Designing a small helical binder for dihydroneopterin aldolase

The chemical problem on this 7,8-dihydroneopterin aldolase from Betaproteobacteria is a mixed surface, where aromatic and aliphatic side chains lie among charged groups and exposed backbone. A binder has to cover the greasy parts without leaving the polar ones short of partners.

The target sequence: MDIIFLRELKVETLIGVYEWEKRVPQTLQLDMEIALPTSRACQTDDIQDALDYSEIVSHIQNALGSHHFSLLEALAEHIAQILLVDFNVPWVRISAAKINAIRNCQRIGIRIERWKEGFCPAQGPDS

The starting binder, 65 residues long: GRLRISDAERATLRRYIRAVFADDPDVDADEASLLRHLDATLAREGPEAYRELKRRLLRVYRAAQ

Predicted starting complex, target first:
């Protein structure tokens, strides 16, 4: 199974339960692995066959830039649904982390894995 | 070395935070949380990241005037 990965993608969003977190955007670090629906671009070298990761990044940035989430879990789920539904990808693994949110802890985050019904996760990139 | 917010700048930030979040039932917790985030941002991410976070806070402050 072929995977596009994005590492250390920085996004700005309203995240958290403190009142300041509802108004002052924070920078989150996202790491994503996205299964390709087809390997056609690997064979054709045609940009029209490729998953447009620049459009994915723009879509995520726009969706998160106008919305507040209290929990990283809900934010990560929202991103997963964008990828599965709007970009029609079969499987994703997403990590979302707040930086410097807890004393003596540099990062706190969530990692989720989601797939379309009928996809077999045992065939994912690793376990 | 490690960069640190000066005492004078910290006092100014406290005033902005308390002005914006005056109606928060737990403004002490909000202030402490946000100041800690500002401290860590400067120390771990550097002056440019700190200035950006401060601009975001000031934008909220100006909108509340």

Every structure here is computed, and every effect on binding is a judgment of a modelled interface, not a measurement. Swapped residues always belong to the binder, and the residues they touch to the target. Each variant is built on the current lead and compared with it.

1. The first variant has valine in place of Phe21 and proline in place of Leu34. Phe21, in helix 1, lies against Glu19, Trp20 and Arg23, and Leu34, in helix 2, also meets Trp20. The predicted binder falls far below the starting design. No reliable pose emerges; valine probably covers too little, and proline may break the helix.

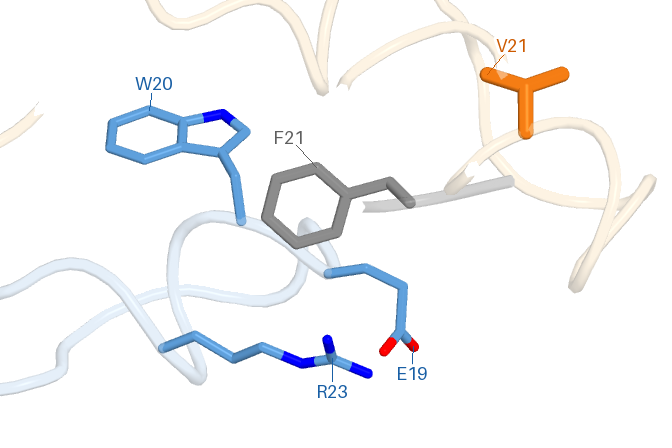
Valine in place of Phe21, overlaid on the earlier pose near target Glu19, Trp20 and Arg23, with the old side chain gray, the new orange and the target's residues blue. Dashes in these pictures mark polar contacts in a single prediction; the description keeps to bonds found in a majority of the models.

2. Glutamine goes in place of Val20, which grazes Arg23, and methionine in place of Ser33, which touches Tyr18 and hydrogen-bonds to Trp20. With these swaps, predicted binding drops sharply. The binder finds no convincing position, perhaps because methionine adds bulk and gives up the serine's hydrogen bond.

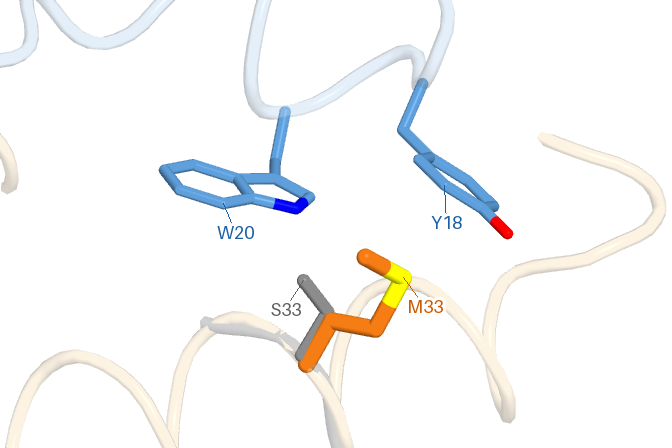
Methionine in place of Ser33, with target Tyr18 and Trp20.

3. Next comes tryptophan in place of Asp24, a loop residue against Glu19, with histidine in place of Asp30, which touches Trp20 and bonds to the Glu19 backbone. Should the binder carry both, its affinity is expected to fall steeply. Placement becomes uncertain, and either ring could be crowding the region around Glu19.

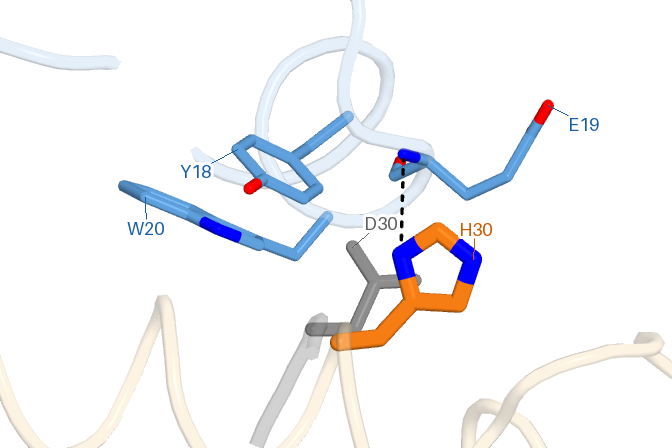
Histidine in place of Asp30, with target Tyr18, Glu19 and Trp20.

4. This variant puts arginine in place of Asp24, beside Glu19, and methionine in place of Leu34, on Trp20. The affinity prediction shows no real departure from the current lead, which stays. Arg24 forms a salt bridge with Glu19, and Met34 keeps Trp20 while reaching Val24. The contacts look favorable and do not explain the flat result.

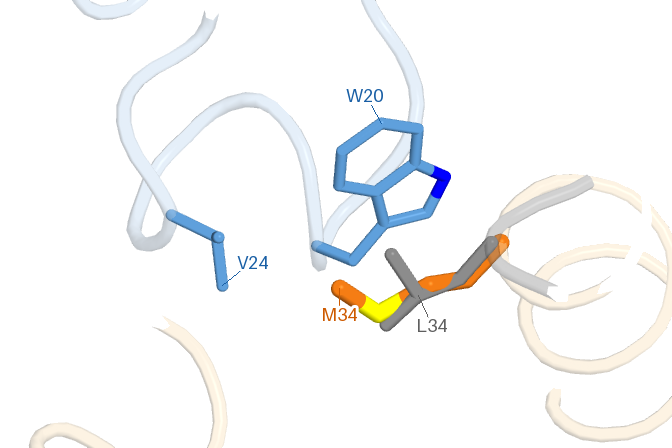
Methionine in place of Leu34, with target Trp20 and Val24.

5. Tryptophan goes in place of His37, which rests on Trp20, and histidine in place of Arg56 in helix 3, which pairs with Glu12 and bonds to Thr27 and the Pro25 backbone. In silico, affinity declines heavily. There is no dependable pose; the indole may not fit, or histidine may miss the arginine's partners.

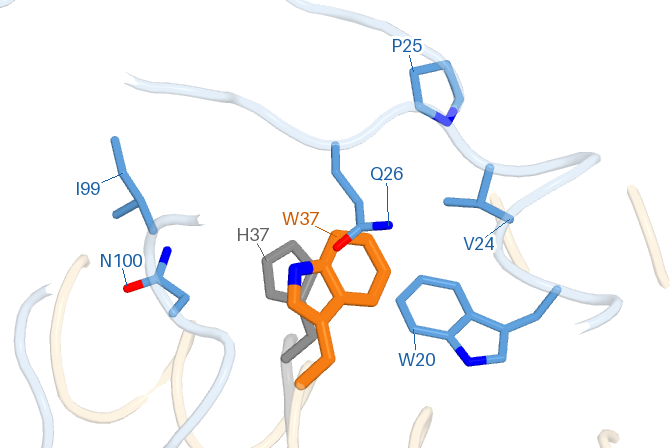
Tryptophan in place of His37, with target residues including Trp20, Gln26 and Ile99.

6. Two neighbors of the target's Trp20 change together, with lysine in place of Leu34 and asparagine in place of His37. What this does in the model is greatly reduce binding. The complex is poorly defined, plausibly because a charge and a small amide make poor cover for an indole.

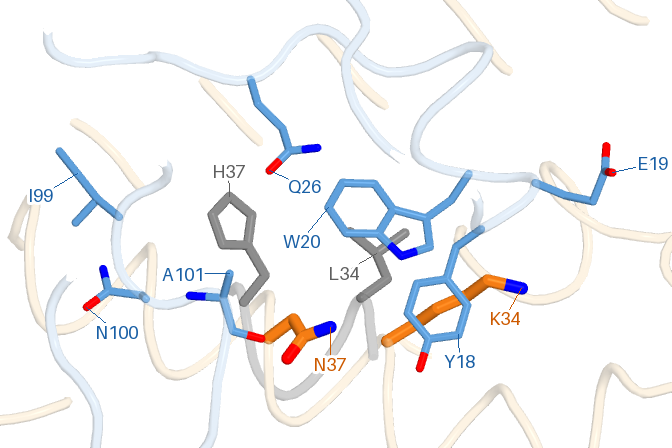
Lysine in place of Leu34 and asparagine in place of His37, overlaid on the earlier pose near target Trp20, Gln26 and Ile99.

7. Here glutamine goes in place of Asp30, the partner of the Glu19 backbone, and alanine in place of Val60, which touches Arg23. The predicted binder outperforms the current lead, and both swaps carry forward. Gln30 bonds to the backbone of both Glu19 and Trp20 and lies against Tyr18, while Ala60 makes no lasting contact. A longer, neutral amide plausibly suits backbone beside an acidic residue, though neither swap is tested alone.

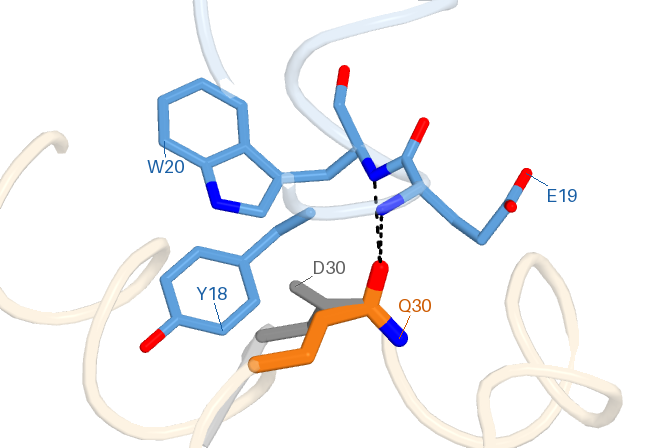
Glutamine in place of Asp30, with target Tyr18, Glu19 and Trp20.

8. Leucine goes in place of Phe21, over Glu19, Trp20 and Arg23, and arginine in place of Ala32, which has no regular target contact. With this pair, predicted binding goes far down. No credible pose remains. Losing the aromatic ring may matter, but the arginine cannot be cleared.

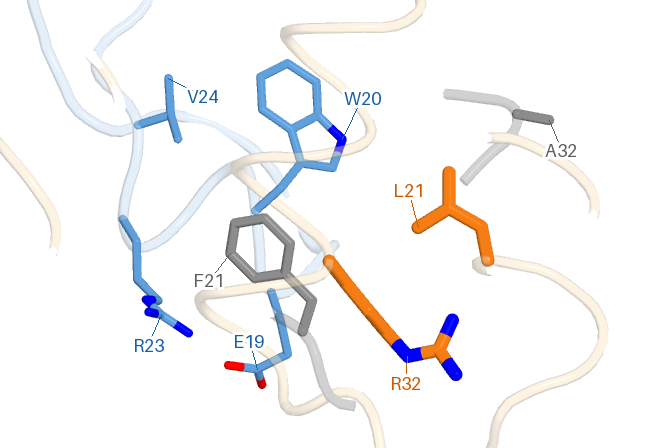
Leucine in place of Phe21 and arginine in place of Ala32, overlaid on the earlier pose near target Glu19, Trp20, Arg23 and Val24.

9. Leucine in place of Phe21 now comes with proline in place of Asp7, a helix 1 residue off the interface. Carrying these, the binder is expected to lose affinity. The pose shifts, and Leu21 keeps Glu19 and Trp20 but misses Arg23. Leucine can therefore support a modelled complex, but seems to span less than phenylalanine; the proline may also contribute.

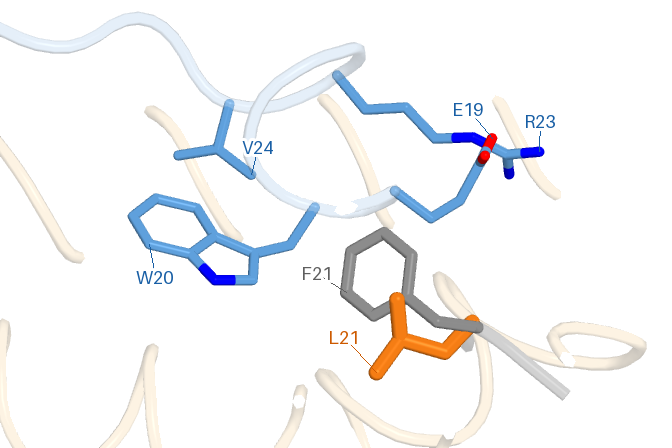
Leucine in place of Phe21, with target Glu19, Trp20, Arg23 and Val24.

10. Isoleucine goes in place of Arg4, a loop residue brushing Arg103, and valine in place of Asp39, which forms a salt bridge with that same arginine. The affinity prediction is a large decline from the current lead. Neither new residue holds the target, and binder Leu3 loses its backbone bond to Arg103. This pose may depend on polar partners for that arginine.

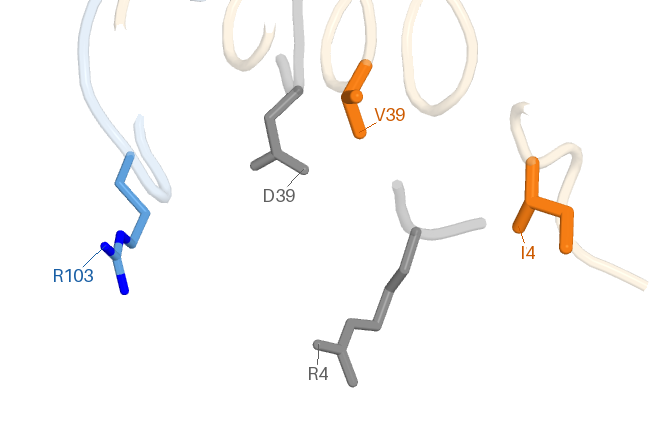
Isoleucine in place of Arg4 and valine in place of Asp39, with target Arg103.

11. This variant has serine in place of Ala29, which sits against Tyr18, and glutamine in place of Asp39, the partner of Arg103. Computed affinity declines steeply. The docking is unresolved; the missing charge is one candidate, and a hydroxyl at a nonpolar contact another.

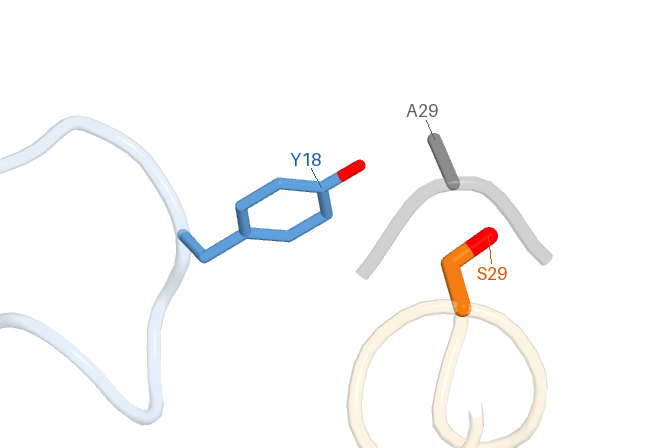
Serine in place of Ala29, with target Tyr18.

12. Tryptophan goes in place of Phe21 and leucine in place of Ser33, both of which contact Trp20. The effect is a severe reduction in predicted binding. With no trustworthy pose, I can only suspect crowding or the loss of the serine's hydrogen bond.

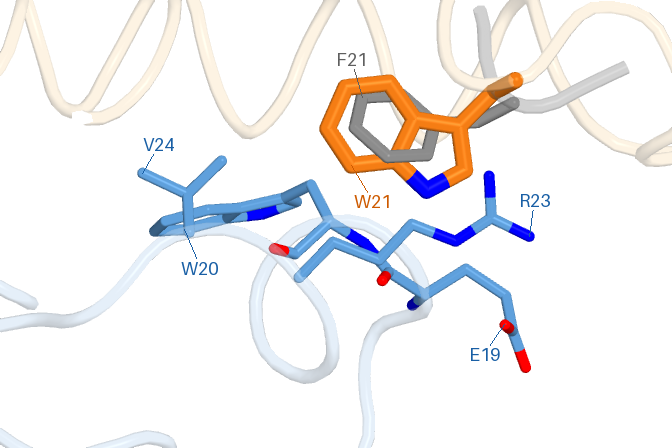
Tryptophan in place of Phe21, with target Glu19, Trp20, Arg23 and Val24.

13. At the same two contacts with Trp20, leucine in place of Ser33 is paired with glutamine in place of Phe21. The modelled binder badly underperforms the current lead. Again it has no settled position. The shared leucine could account for both results, so neither isolates position 21.

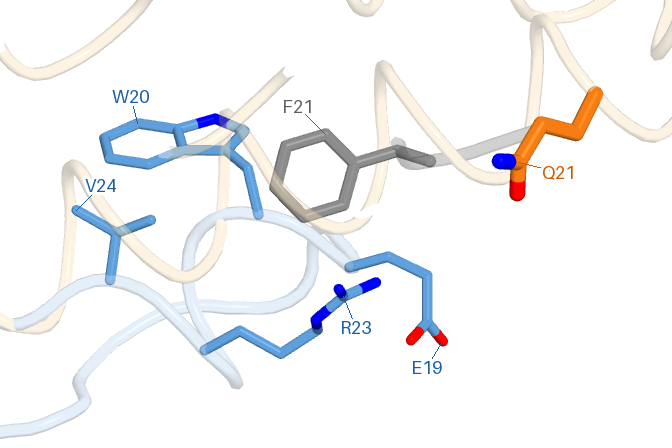
Glutamine in place of Phe21, overlaid on the earlier pose near target Glu19, Trp20, Arg23 and Val24.

14. Tryptophan goes in place of Arg4, near Arg103, and asparagine in place of Thr41, which lightly touches Asn100. With both made, predicted binding drops a long way. Trp4 finds no partner, Asn41 only skims Ile99 and Asn100, and binder Leu3 and Asp39 lose their bonds to Arg103. As in variant 10, replacing Arg4 accompanies release of that edge, though the cause is not isolated.

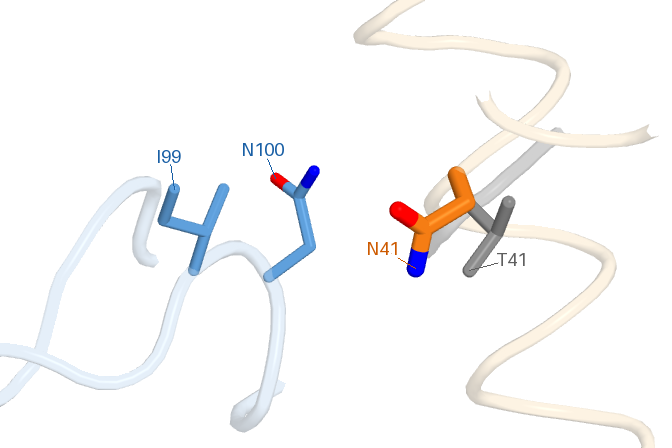
Asparagine in place of Thr41, with target Ile99 and Asn100.

15. In helix 3, threonine goes in place of Glu52, which has no stable contact in the current lead, and asparagine in place of Arg56, which forms a salt bridge with Glu12. With these, affinity is expected to rise, and this variant becomes the current lead. Asn56 hydrogen-bonds to Glu12 and the Pro25 backbone, while Thr52 brushes Glu12 and Thr27. Binder His37 gains Gln26 and Ile99, although Leu3 lets go of Arg103. Shorter, neutral side chains may let the helices settle closer, and Thr52 removes an acid near Glu12; the credit belongs to the pair.

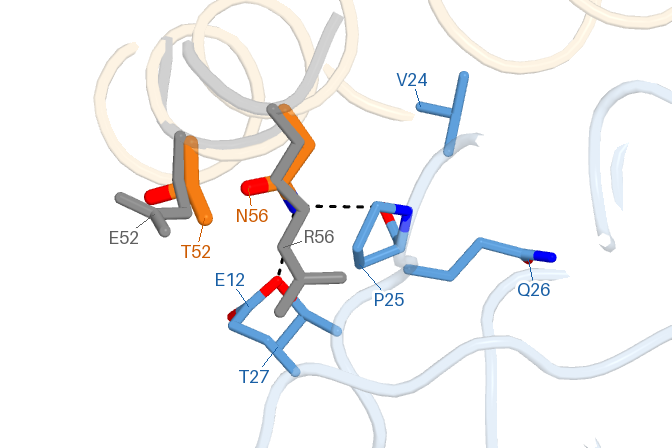
Threonine in place of Glu52 and asparagine in place of Arg56, with the old binder overlaid on the new pose near target Glu12, Pro25 and Thr27.

16. Aspartate goes in place of Val20, at the edge of Arg23, and tryptophan in place of Ser33, against Tyr18 and Trp20. The affinity prediction is far below the current lead. No clear pose survives. Every larger residue tried at position 33 fares this way, suggesting a tight polar niche, although each came with a second swap.

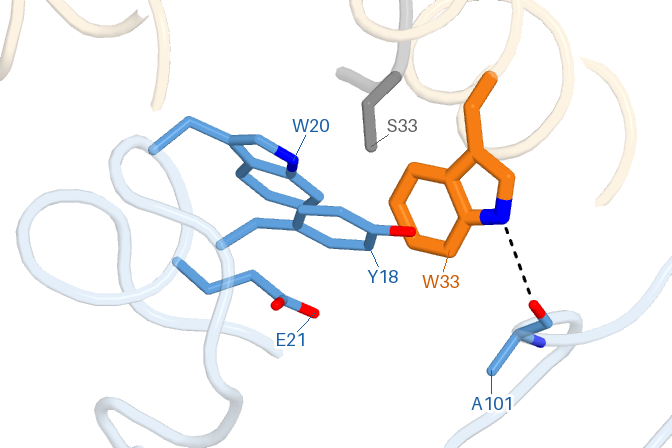
Tryptophan in place of Ser33, with target Tyr18, Trp20, Glu21 and Ala101.

The best design is variant 15, carrying Gln30, Thr52, Asn56 and Ala60. Its interface is confidently modelled, and its predicted binding is far better than the start's.

Its sequence: GRLRISDAERATLRRYIRAVFADDPDVDAQEASLLRHLDATLAREGPEAYRTLKRNLLRAYRAAQ

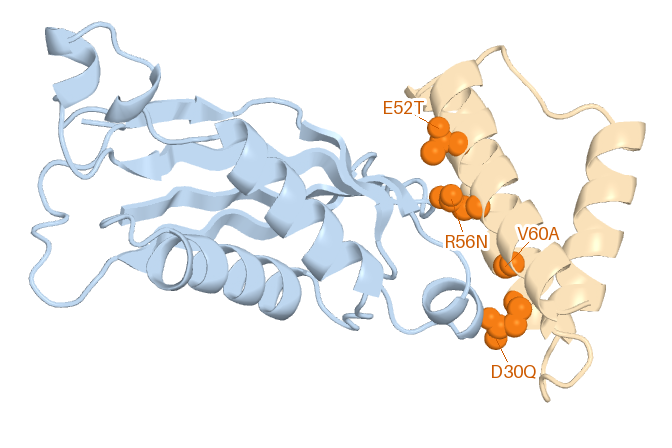
The final complex, with the target pale blue, the binder pale orange and side chains that differ from the start as orange spheres.

The predictions favor a binder that surrounds the target's Trp20: phenylalanine at position 21, a small hydrogen-bonding serine at 33, leucine or perhaps methionine at 34, and histidine at 37. Around that core they favor neutral amides that reach exposed target backbone, Gln30 at Glu19 and Trp20, and Asn56 at Pro25, where it also bonds to the Glu12 side chain. Helix 2 extends the final interface, with Thr41 on the target's Ile99, Arg44 bonding to the Asn100 and Gln106 backbone, and Glu45 pairing with Arg107, though these contacts are little tested.

The predictions argue against bulk at binder position 33, proline or charge at 34, and replacing Phe21 or His37. Changes to Arg4 and Asp39 also fare poorly, although their contacts with the target's Arg103 are not part of the final interface. All these cautions rest on paired swaps. Salt bridges alone are a weak guide here, since one variant adds a bridge with no predicted gain and another gives one up and improves.